Side-chain changes in a minibinder against a LysR-type helix-turn-helix domain

The starting design was a helical minibinder of 85 residues, modelled lying across a largely hydrophobic face of the HTH lysR-type domain-containing protein from Paraburkholderia domus. Every structure and binding outcome here was computed, and nothing was measured.

Target sequence: MNRIGALLMDKLHAMTTFVRVVEAQSFSKAAETLSMPRSSVTTTIKNLEGHLGTPLLRRSTRTLSLTDAGAYERTCRG

Starting design: SSAVSAVREGIGKAGPEAAELRERVLRLLDEKLAGMSPEEREEFAREALESFRKFYRENIKPLNPSERTRDILFAVFMLVVALLQ

Modelled complex:
């Protein structure tokens, strides 16, 4: 197996998770499909983006988690 | 060159929601290729394409993703490749 293939095996879970999130357009739905906690899906995607040095998808969001209290303009993290 | 062009074309298919990814991949790919001869660039691109096709067929195709998801994944894959030594 060449070096590209070996590194991709290390990232297989993260890429599978990414595909599920993109297809479902929902972290919660992807988590259900993968039988994973939603927080694990979020962490997996964040770690992949950190490794790659870029957000993978950019979405504008005004949703805040001010204890789920309100809306506030935010720079969207991908 | 046909293999290098195919890689660039595939990265370009990533839609507008992945614009930052597409731009970063193209920049890093260009930097990696700059140190290579034309023949080395073609061999690298051919290997990258073959590796993506194998990876996709074995691990992703069974998930039956949309064509848009496939195109975004191709760009992600090539970013991983561009970040390798």
């Amino acid at each position: 197996m060449n070096r590209i293939g070996a590194l991709l095996m290390d990232k297989l879970h993260a890429m599978t998770t990414f595909v599920r999130v993109v297809e479902a357009q929902s972290f919660s739905k992807a988590a259900e499909t993968l039988s994973m906690p939603r927080s694990s899906v979020t962490t997996t995607i964040k770690n992949l983006e950190g490794h790659l040095g870029t957000p993978l998808l950019r979405r504008s969001t005004r949703t805040l988690s001010l204890t789920d209290a309100g809306a506030y303009e935010r720079t969207c993290r991908g | 060159s046909s293999a290098v062009s195919a890689v660039r074309e595939g990265i370009g298919k990533a839609g507008p929601e992945a614009a930052e990814l597409r731009e970063r991949v193209l920049r890093l790919l260009d930097e990696k290729l700059a140190g290579m001869s034309p023949e080395e660039r073609e061999e690298f691109a051919r290997e990258a394409l073959e590796s993506f096709r194998k990876f996709y067929r074995e691990n992703i195709k069974p998930l039956n993703p949309s064509e848009r998801t496939r195109d975004i994944l191709f760009a992600v894959f090539m970013l991983v490749v561009a970040l390798l030594q």

The binder's fourth helix ran along the target's Ile4, Leu8, Met15, Phe18, Val19 and Leu52, while its third covered Leu12 and reached Arg20. Binder Ser66 and Thr69 hydrogen-bonded to target Glu23. Binder Glu17, Glu20, Leu21 and Arg24 met the target stretch from Leu52 to Arg58. Each mutant was made from, and compared with, the best design so far, called the template. All changes were in the binder.

The first mutant was N59Q, in the third helix, where asparagine had rested against target Leu12. Binding with N59Q was predicted to improve, and it became the template. Glutamine hydrogen-bonded to target Thr16, and binder Val76 gained contact with target Met15 and Leu56. The extra methylene probably helped the amide reach a polar partner.

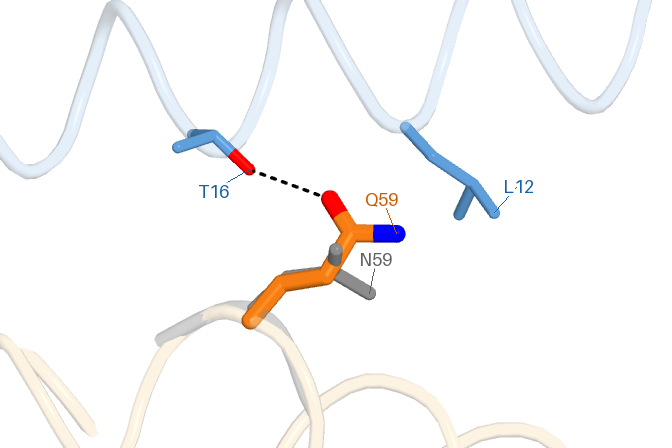
N59Q beside target Leu12 and Thr16, with the old binder laid onto the new pose, the old side chain gray, the new one orange and target residues blue. Dashes in these pictures mark polar contacts in a single prediction; the text counts only contacts that most of the models share.

F55Y+F77Y+V80I altered residues that had touched target Leu12 and Met15, Met15, and Lys11 and Leu52, respectively. The predicted interaction lost much strength against the template. Both tyrosines left target Met15 for contacts that included Leu8, while Ile80 moved to Leu7 and Met15. Hydroxyls may have been costly on this greasy surface, though no change was tested alone.

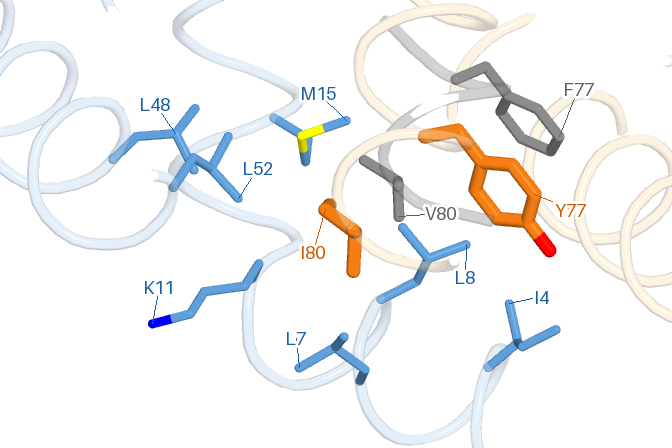
V80I and F77Y with target Ile4, Leu7, Leu8, Lys11, Met15, Leu48 and Leu52.

N64L+S66A+L84I fell in the binder's loops. Asn64 had grazed target Glu23, Ser66 had hydrogen-bonded to it through the backbone, and Leu84 had leaned on target Leu8. With these changes, predicted binding weakened sharply. The complex could not be modelled reliably, so contacts offered no explanation. Removing two polar side chains may have unsettled the loop before the fourth helix.

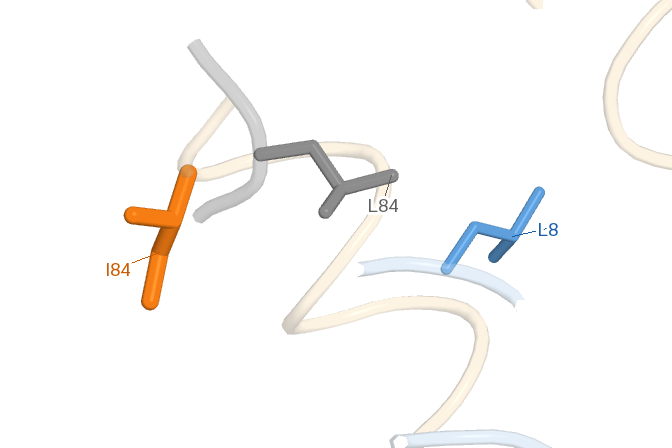
L84I near target Leu8, with the mutant laid onto the template's pose.

V81A shortened a fourth-helix residue that had no consistent hold on the target in the template. The mutant was thought to leave the binder far less able to bind. Alanine also stayed clear of the target, and the contacts did not account for the loss.

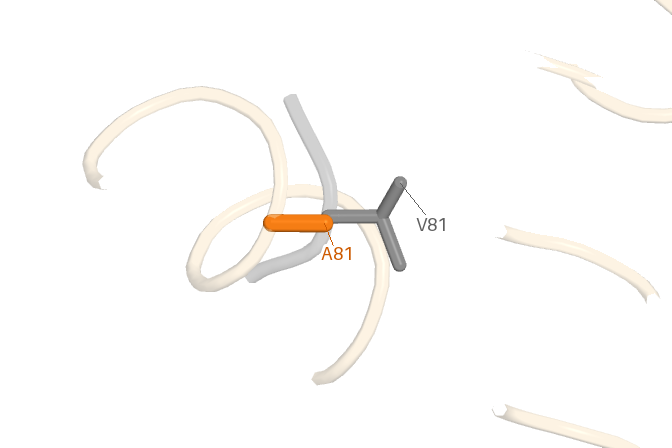
V81A, with no target residue close enough to be drawn.

V80L lengthened the neighbouring valine, which had touched target Lys11 and Leu52. Binding with V80L was predicted to improve, making it the new template. Leucine kept those partners and added target Leu8 and Met15. Branching farther from the backbone, it probably filled the space between the target's helices better.

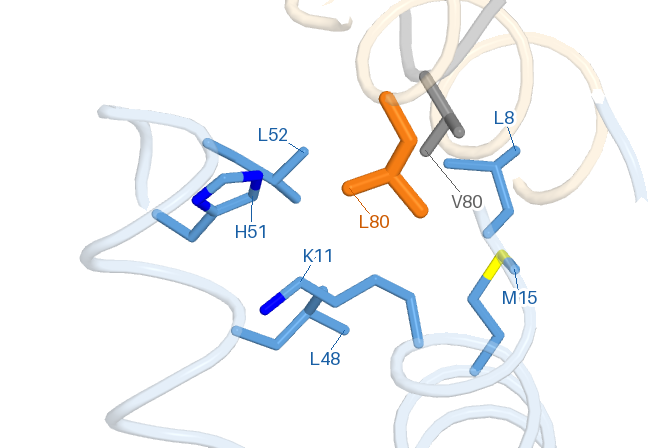
V80L among target Leu8, Lys11, Met15, Leu48, His51 and Leu52.

S51R replaced a third-helix serine that had touched target Ile4 and hydrogen-bonded to Asn2 and the backbone of Gly5. The modelled interaction was much weaker than the template's. Arginine retained only the Ile4 contact, and binder Phe44 and Glu47 also lost their hold on the target's N-terminal end. A long, charged side chain was probably hard to accommodate there.

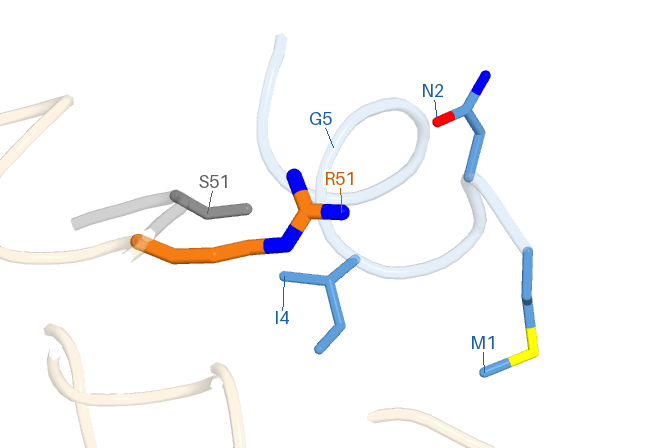
S51R beside target Met1, Asn2, Ile4 and Gly5.

In Q59T+I60P+F77M, the glutamine had only brushed target Leu12 and Thr16 in this template, the isoleucine had met Val19, and the phenylalanine had covered Leu8 and Met15. With this set, predicted binding fell steeply. Thr59 touched target Leu12, Pro60 left Val19, and Met77 kept only Leu8. Proline may have distorted the third helix, but losing the aromatic ring could also have mattered.

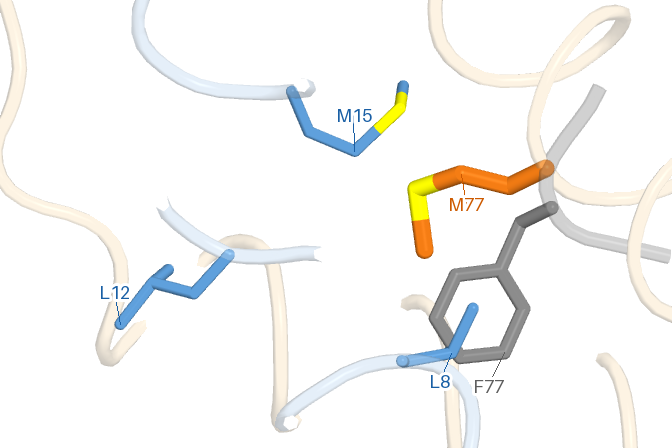
F77M with target Leu8, Leu12 and Met15.

L21M changed a second-helix leucine that had lightly touched target Thr54. The mutant was expected to be less able to bind. Methionine actually made fuller contact with Thr54, so the contacts did not explain the result. Its greater flexibility may have carried a cost.

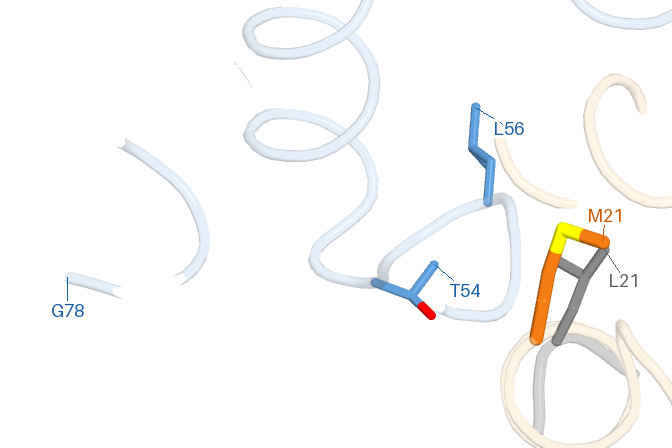
L21M near target Thr54, Leu56 and Gly78.

R24L+R68K+L73I came next. Arg24 had hydrogen-bonded to the backbone of target Leu52 and touched Gly53, Arg68 had no regular partner, and Leu73 had spanned target Met15 and Val19. Binding with these changes was predicted to worsen. Leu24 touched target Thr54 without the hydrogen bond, Lys68 remained unengaged, and Ile73 lost Met15. Either loss could have contributed, as could the broken bond between binder Ser66 and target Glu23.

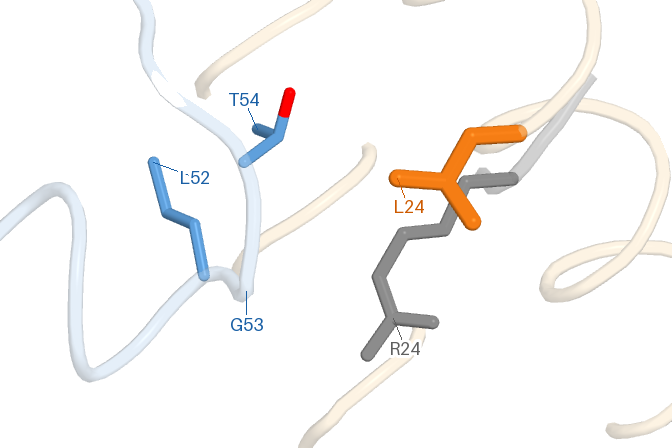
R24L beside target Leu52, Gly53 and Thr54.

F44M removed a third-helix ring that had lain against target Ile4. The predicted interaction lost strength against the template. Methionine scarcely reached Ile4, and binder Leu84 lost it as well. The rigid ring may have helped organize the packing around this end of the target.

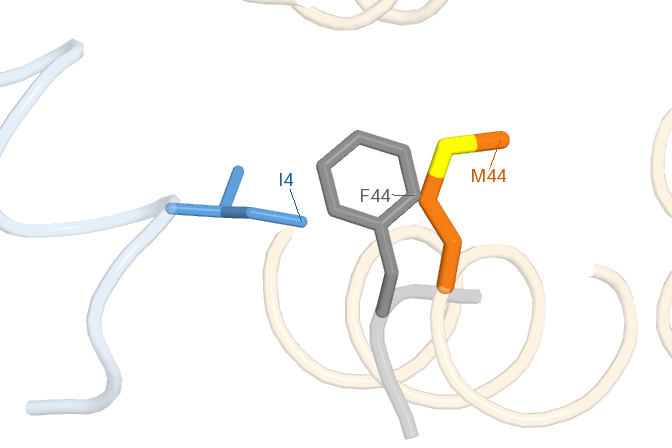
F44M next to target Ile4.

V76F enlarged a fourth-helix valine that had sat against target Met15 and Leu56. With V76F, predicted binding weakened greatly. The ring added target Phe18, Leu48 and Leu52, but binder Glu47 and Ser51 lost their hydrogen bonds to the target's N-terminal end. Phenylalanine was probably too bulky for the pocket and shifted the binder, despite touching more of the target.

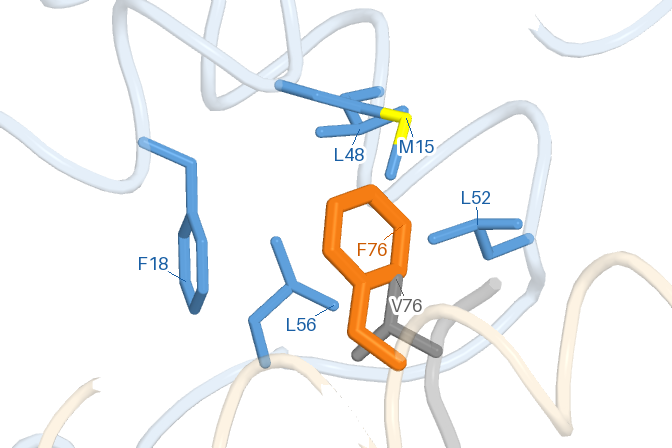
V76F among target Met15, Phe18, Leu48, Leu52 and Leu56.

Q59K+L63Q+L80E replaced the glutamine near target Leu12 and Thr16, a leucine on Val19 and Arg20, and the leucine among Leu8, Lys11, Met15 and Leu52. The mutant was thought to be about as able to bind, and the template was kept. Lys59 skimmed target Thr16, and Gln63 left Val19 but hydrogen-bonded to Arg20. Glu80 preserved leucine's contacts and hydrogen-bonded to target His51. These polar partners may have offset the loss of hydrophobic character.

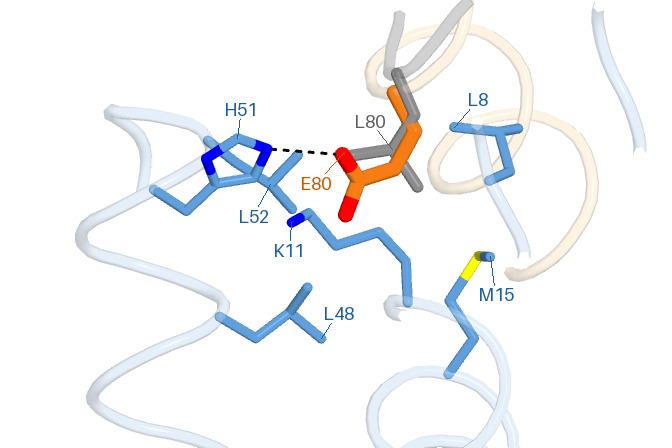
L80E among target Leu8, Lys11, Met15, Leu48, His51 and Leu52.

A34S+V76I+L79G combined a second-helix position away from the interface with the valine on target Met15 and Leu56 and a leucine on Leu52. Binding with this set was predicted to improve, and it became the template. Ser34 stayed out of contact, Gly79 hardly met target Leu52, and Ile76 added Phe18 and Leu48. Isoleucine may have filled the pocket without phenylalanine's bulk, and glycine may have made room, but their contributions were not separated.

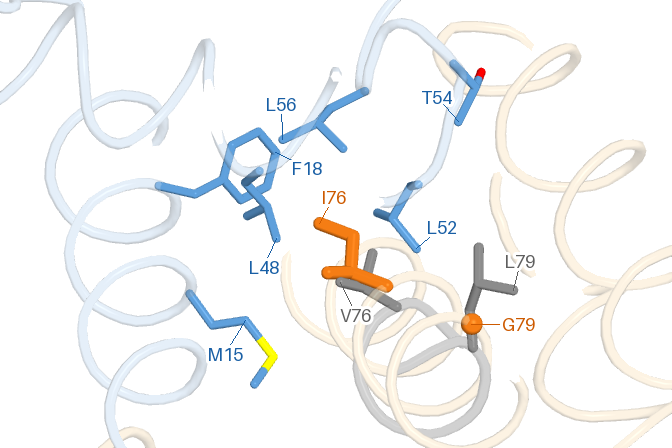
V76I and L79G with target Met15, Phe18, Leu48, Leu52, Thr54 and Leu56.

S51A+L63T+L83Y altered the serine, by then touching only target Ile4, and the leucines on Val19 and Arg20 and on His51 and Leu52. The modelled interaction was weaker than the template's. Ala51 kept target Ile4, but Thr63 only grazed its partners and Tyr83 lost Leu52. Binder Leu84 also slipped off target Ile4 and Leu8. Thinner hydrophobic coverage was a plausible cause.

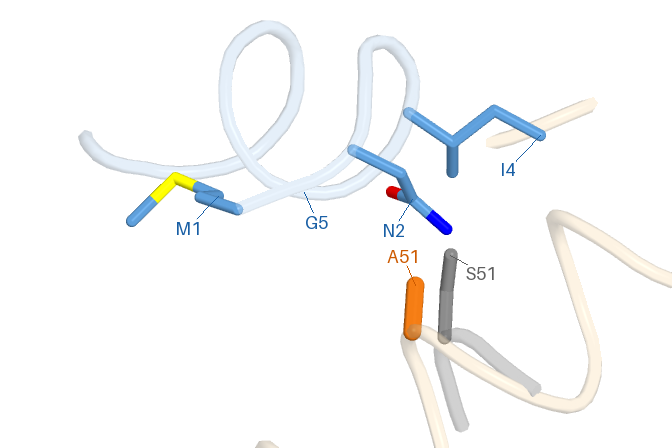
S51A beside target Met1, Asn2, Ile4 and Gly5.

E20S shortened a second-helix glutamate that had formed a salt bridge with target Arg58 at the start but now only brushed Thr54 and Pro55. With E20S, predicted binding held steady, and the change was not carried forward. Serine made the same faint contacts, suggesting that the charge contributed little in this pose.

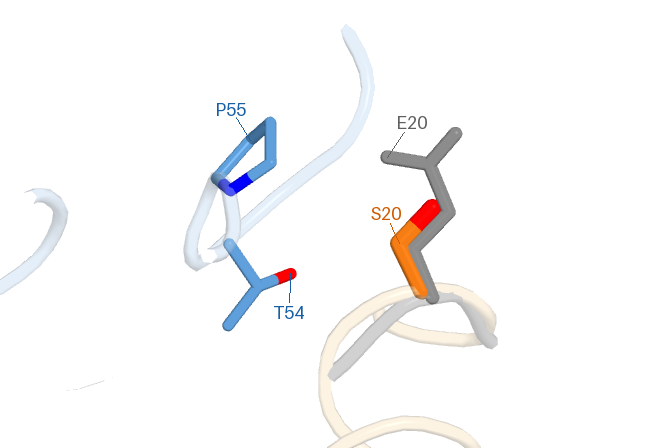
E20S near target Thr54 and Pro55.

L21A+L73S+L80F replaced three leucines. The first had touched target Leu56, the second Met15 and Val19, and the third Leu8, Lys11, Met15, Leu48 and Leu52. The mutant was expected to leave the binder less able to bind. Ala21 still met target Leu56, but Ser73 nearly lost contact, and Phe80 gave up Leu8 and Met15 while gaining His51. Withdrawing from Met15 at both positions probably hurt.

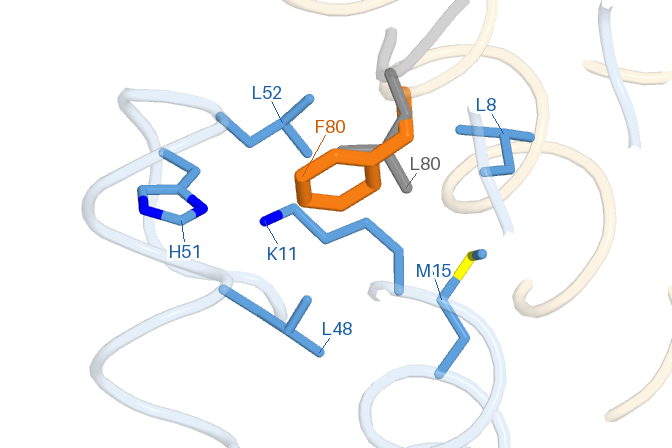
L80F among target Leu8, Lys11, Met15, Leu48, His51 and Leu52.

R24Y+L63D+G79L changed the arginine on target Thr54 and the Leu52 backbone, the leucine on Val19 and Arg20, and the glycine near Leu52. Binding with these changes was predicted to worsen markedly. Tyr24 preserved arginine's contacts, Asp63 traded target Val19 for a salt bridge with Arg20, and Leu79 regained Leu52. However, binder Ile76 and Leu80 both lost target Leu48, and binder Glu17 lost its backbone bond to target Arg58. The restored leucine may have propped the helix away, although any of the changes could have been responsible.

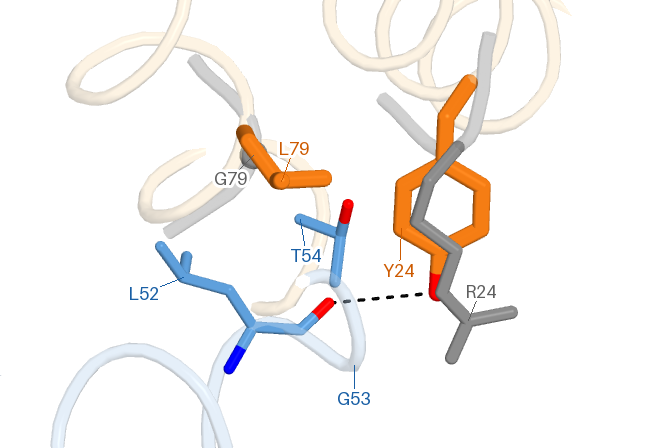
R24Y and G79L beside target Leu52, Gly53 and Thr54.

E47D shortened a third-helix glutamate that had made only glancing contact with target Ile4. The predicted interaction kept the strength of the template, which was retained. Aspartate brushed Ile4 in the same way, as might be expected of a conservative change at the rim.

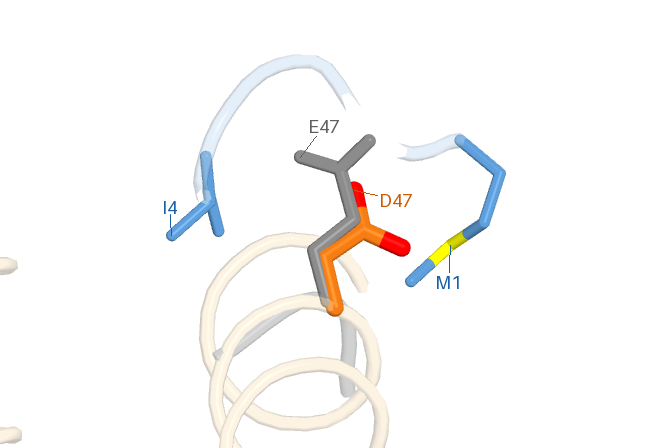
E47D near target Met1 and Ile4.

The best design overall carried A34S+N59Q+V76I+L79G+V80L. It was predicted to bind far better than the starting design, with a confidently modelled interface.

Final design: SSAVSAVREGIGKAGPEAAELRERVLRLLDEKLSGMSPEEREEFAREALESFRKFYREQIKPLNPSERTRDILFAIFMGLVALLQ

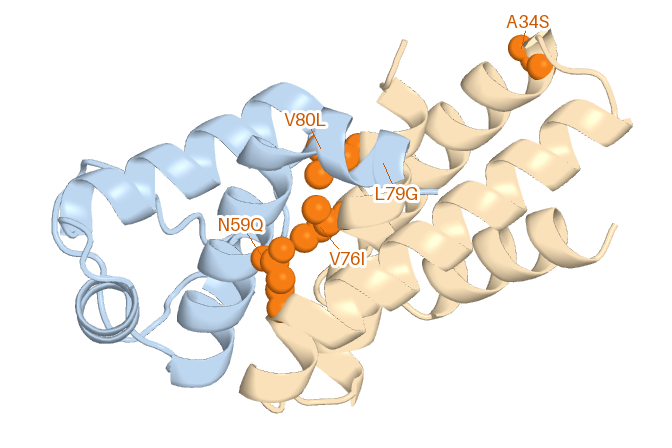
The whole final complex, with the target pale blue, the binder pale orange and side chains that differ from the start as orange spheres.

The predictions favored close hydrophobic packing by the fourth helix against target Leu8, Met15, Phe18, Leu48, Leu52 and Leu56. Medium aliphatic side chains suited its centre: leucine at binder position 80, and isoleucine at 76 in the company of Gly79. Phenylalanine at 76 was strongly disfavored. Binder Phe55, Leu73 and Phe77 completed the cover over target Met15, and Leu63 covered Val19, though these were only varied in combinations.

At the edges, the models favored glutamine over asparagine at binder position 59, even though its hydrogen bond did not persist. The final pose held hydrogen bonds from binder Ser66 and Thr69 to target Glu23, from binder Arg24 to the target's Leu52 backbone, and between the backbones of binder Glu17 and target Arg58. Binder positions 20 and 47 tolerated shorter polar residues. The predictions argued against arginine at 51, methionine at 21 or 44, and alanine at 81, where even residues with little visible contact were costly to replace.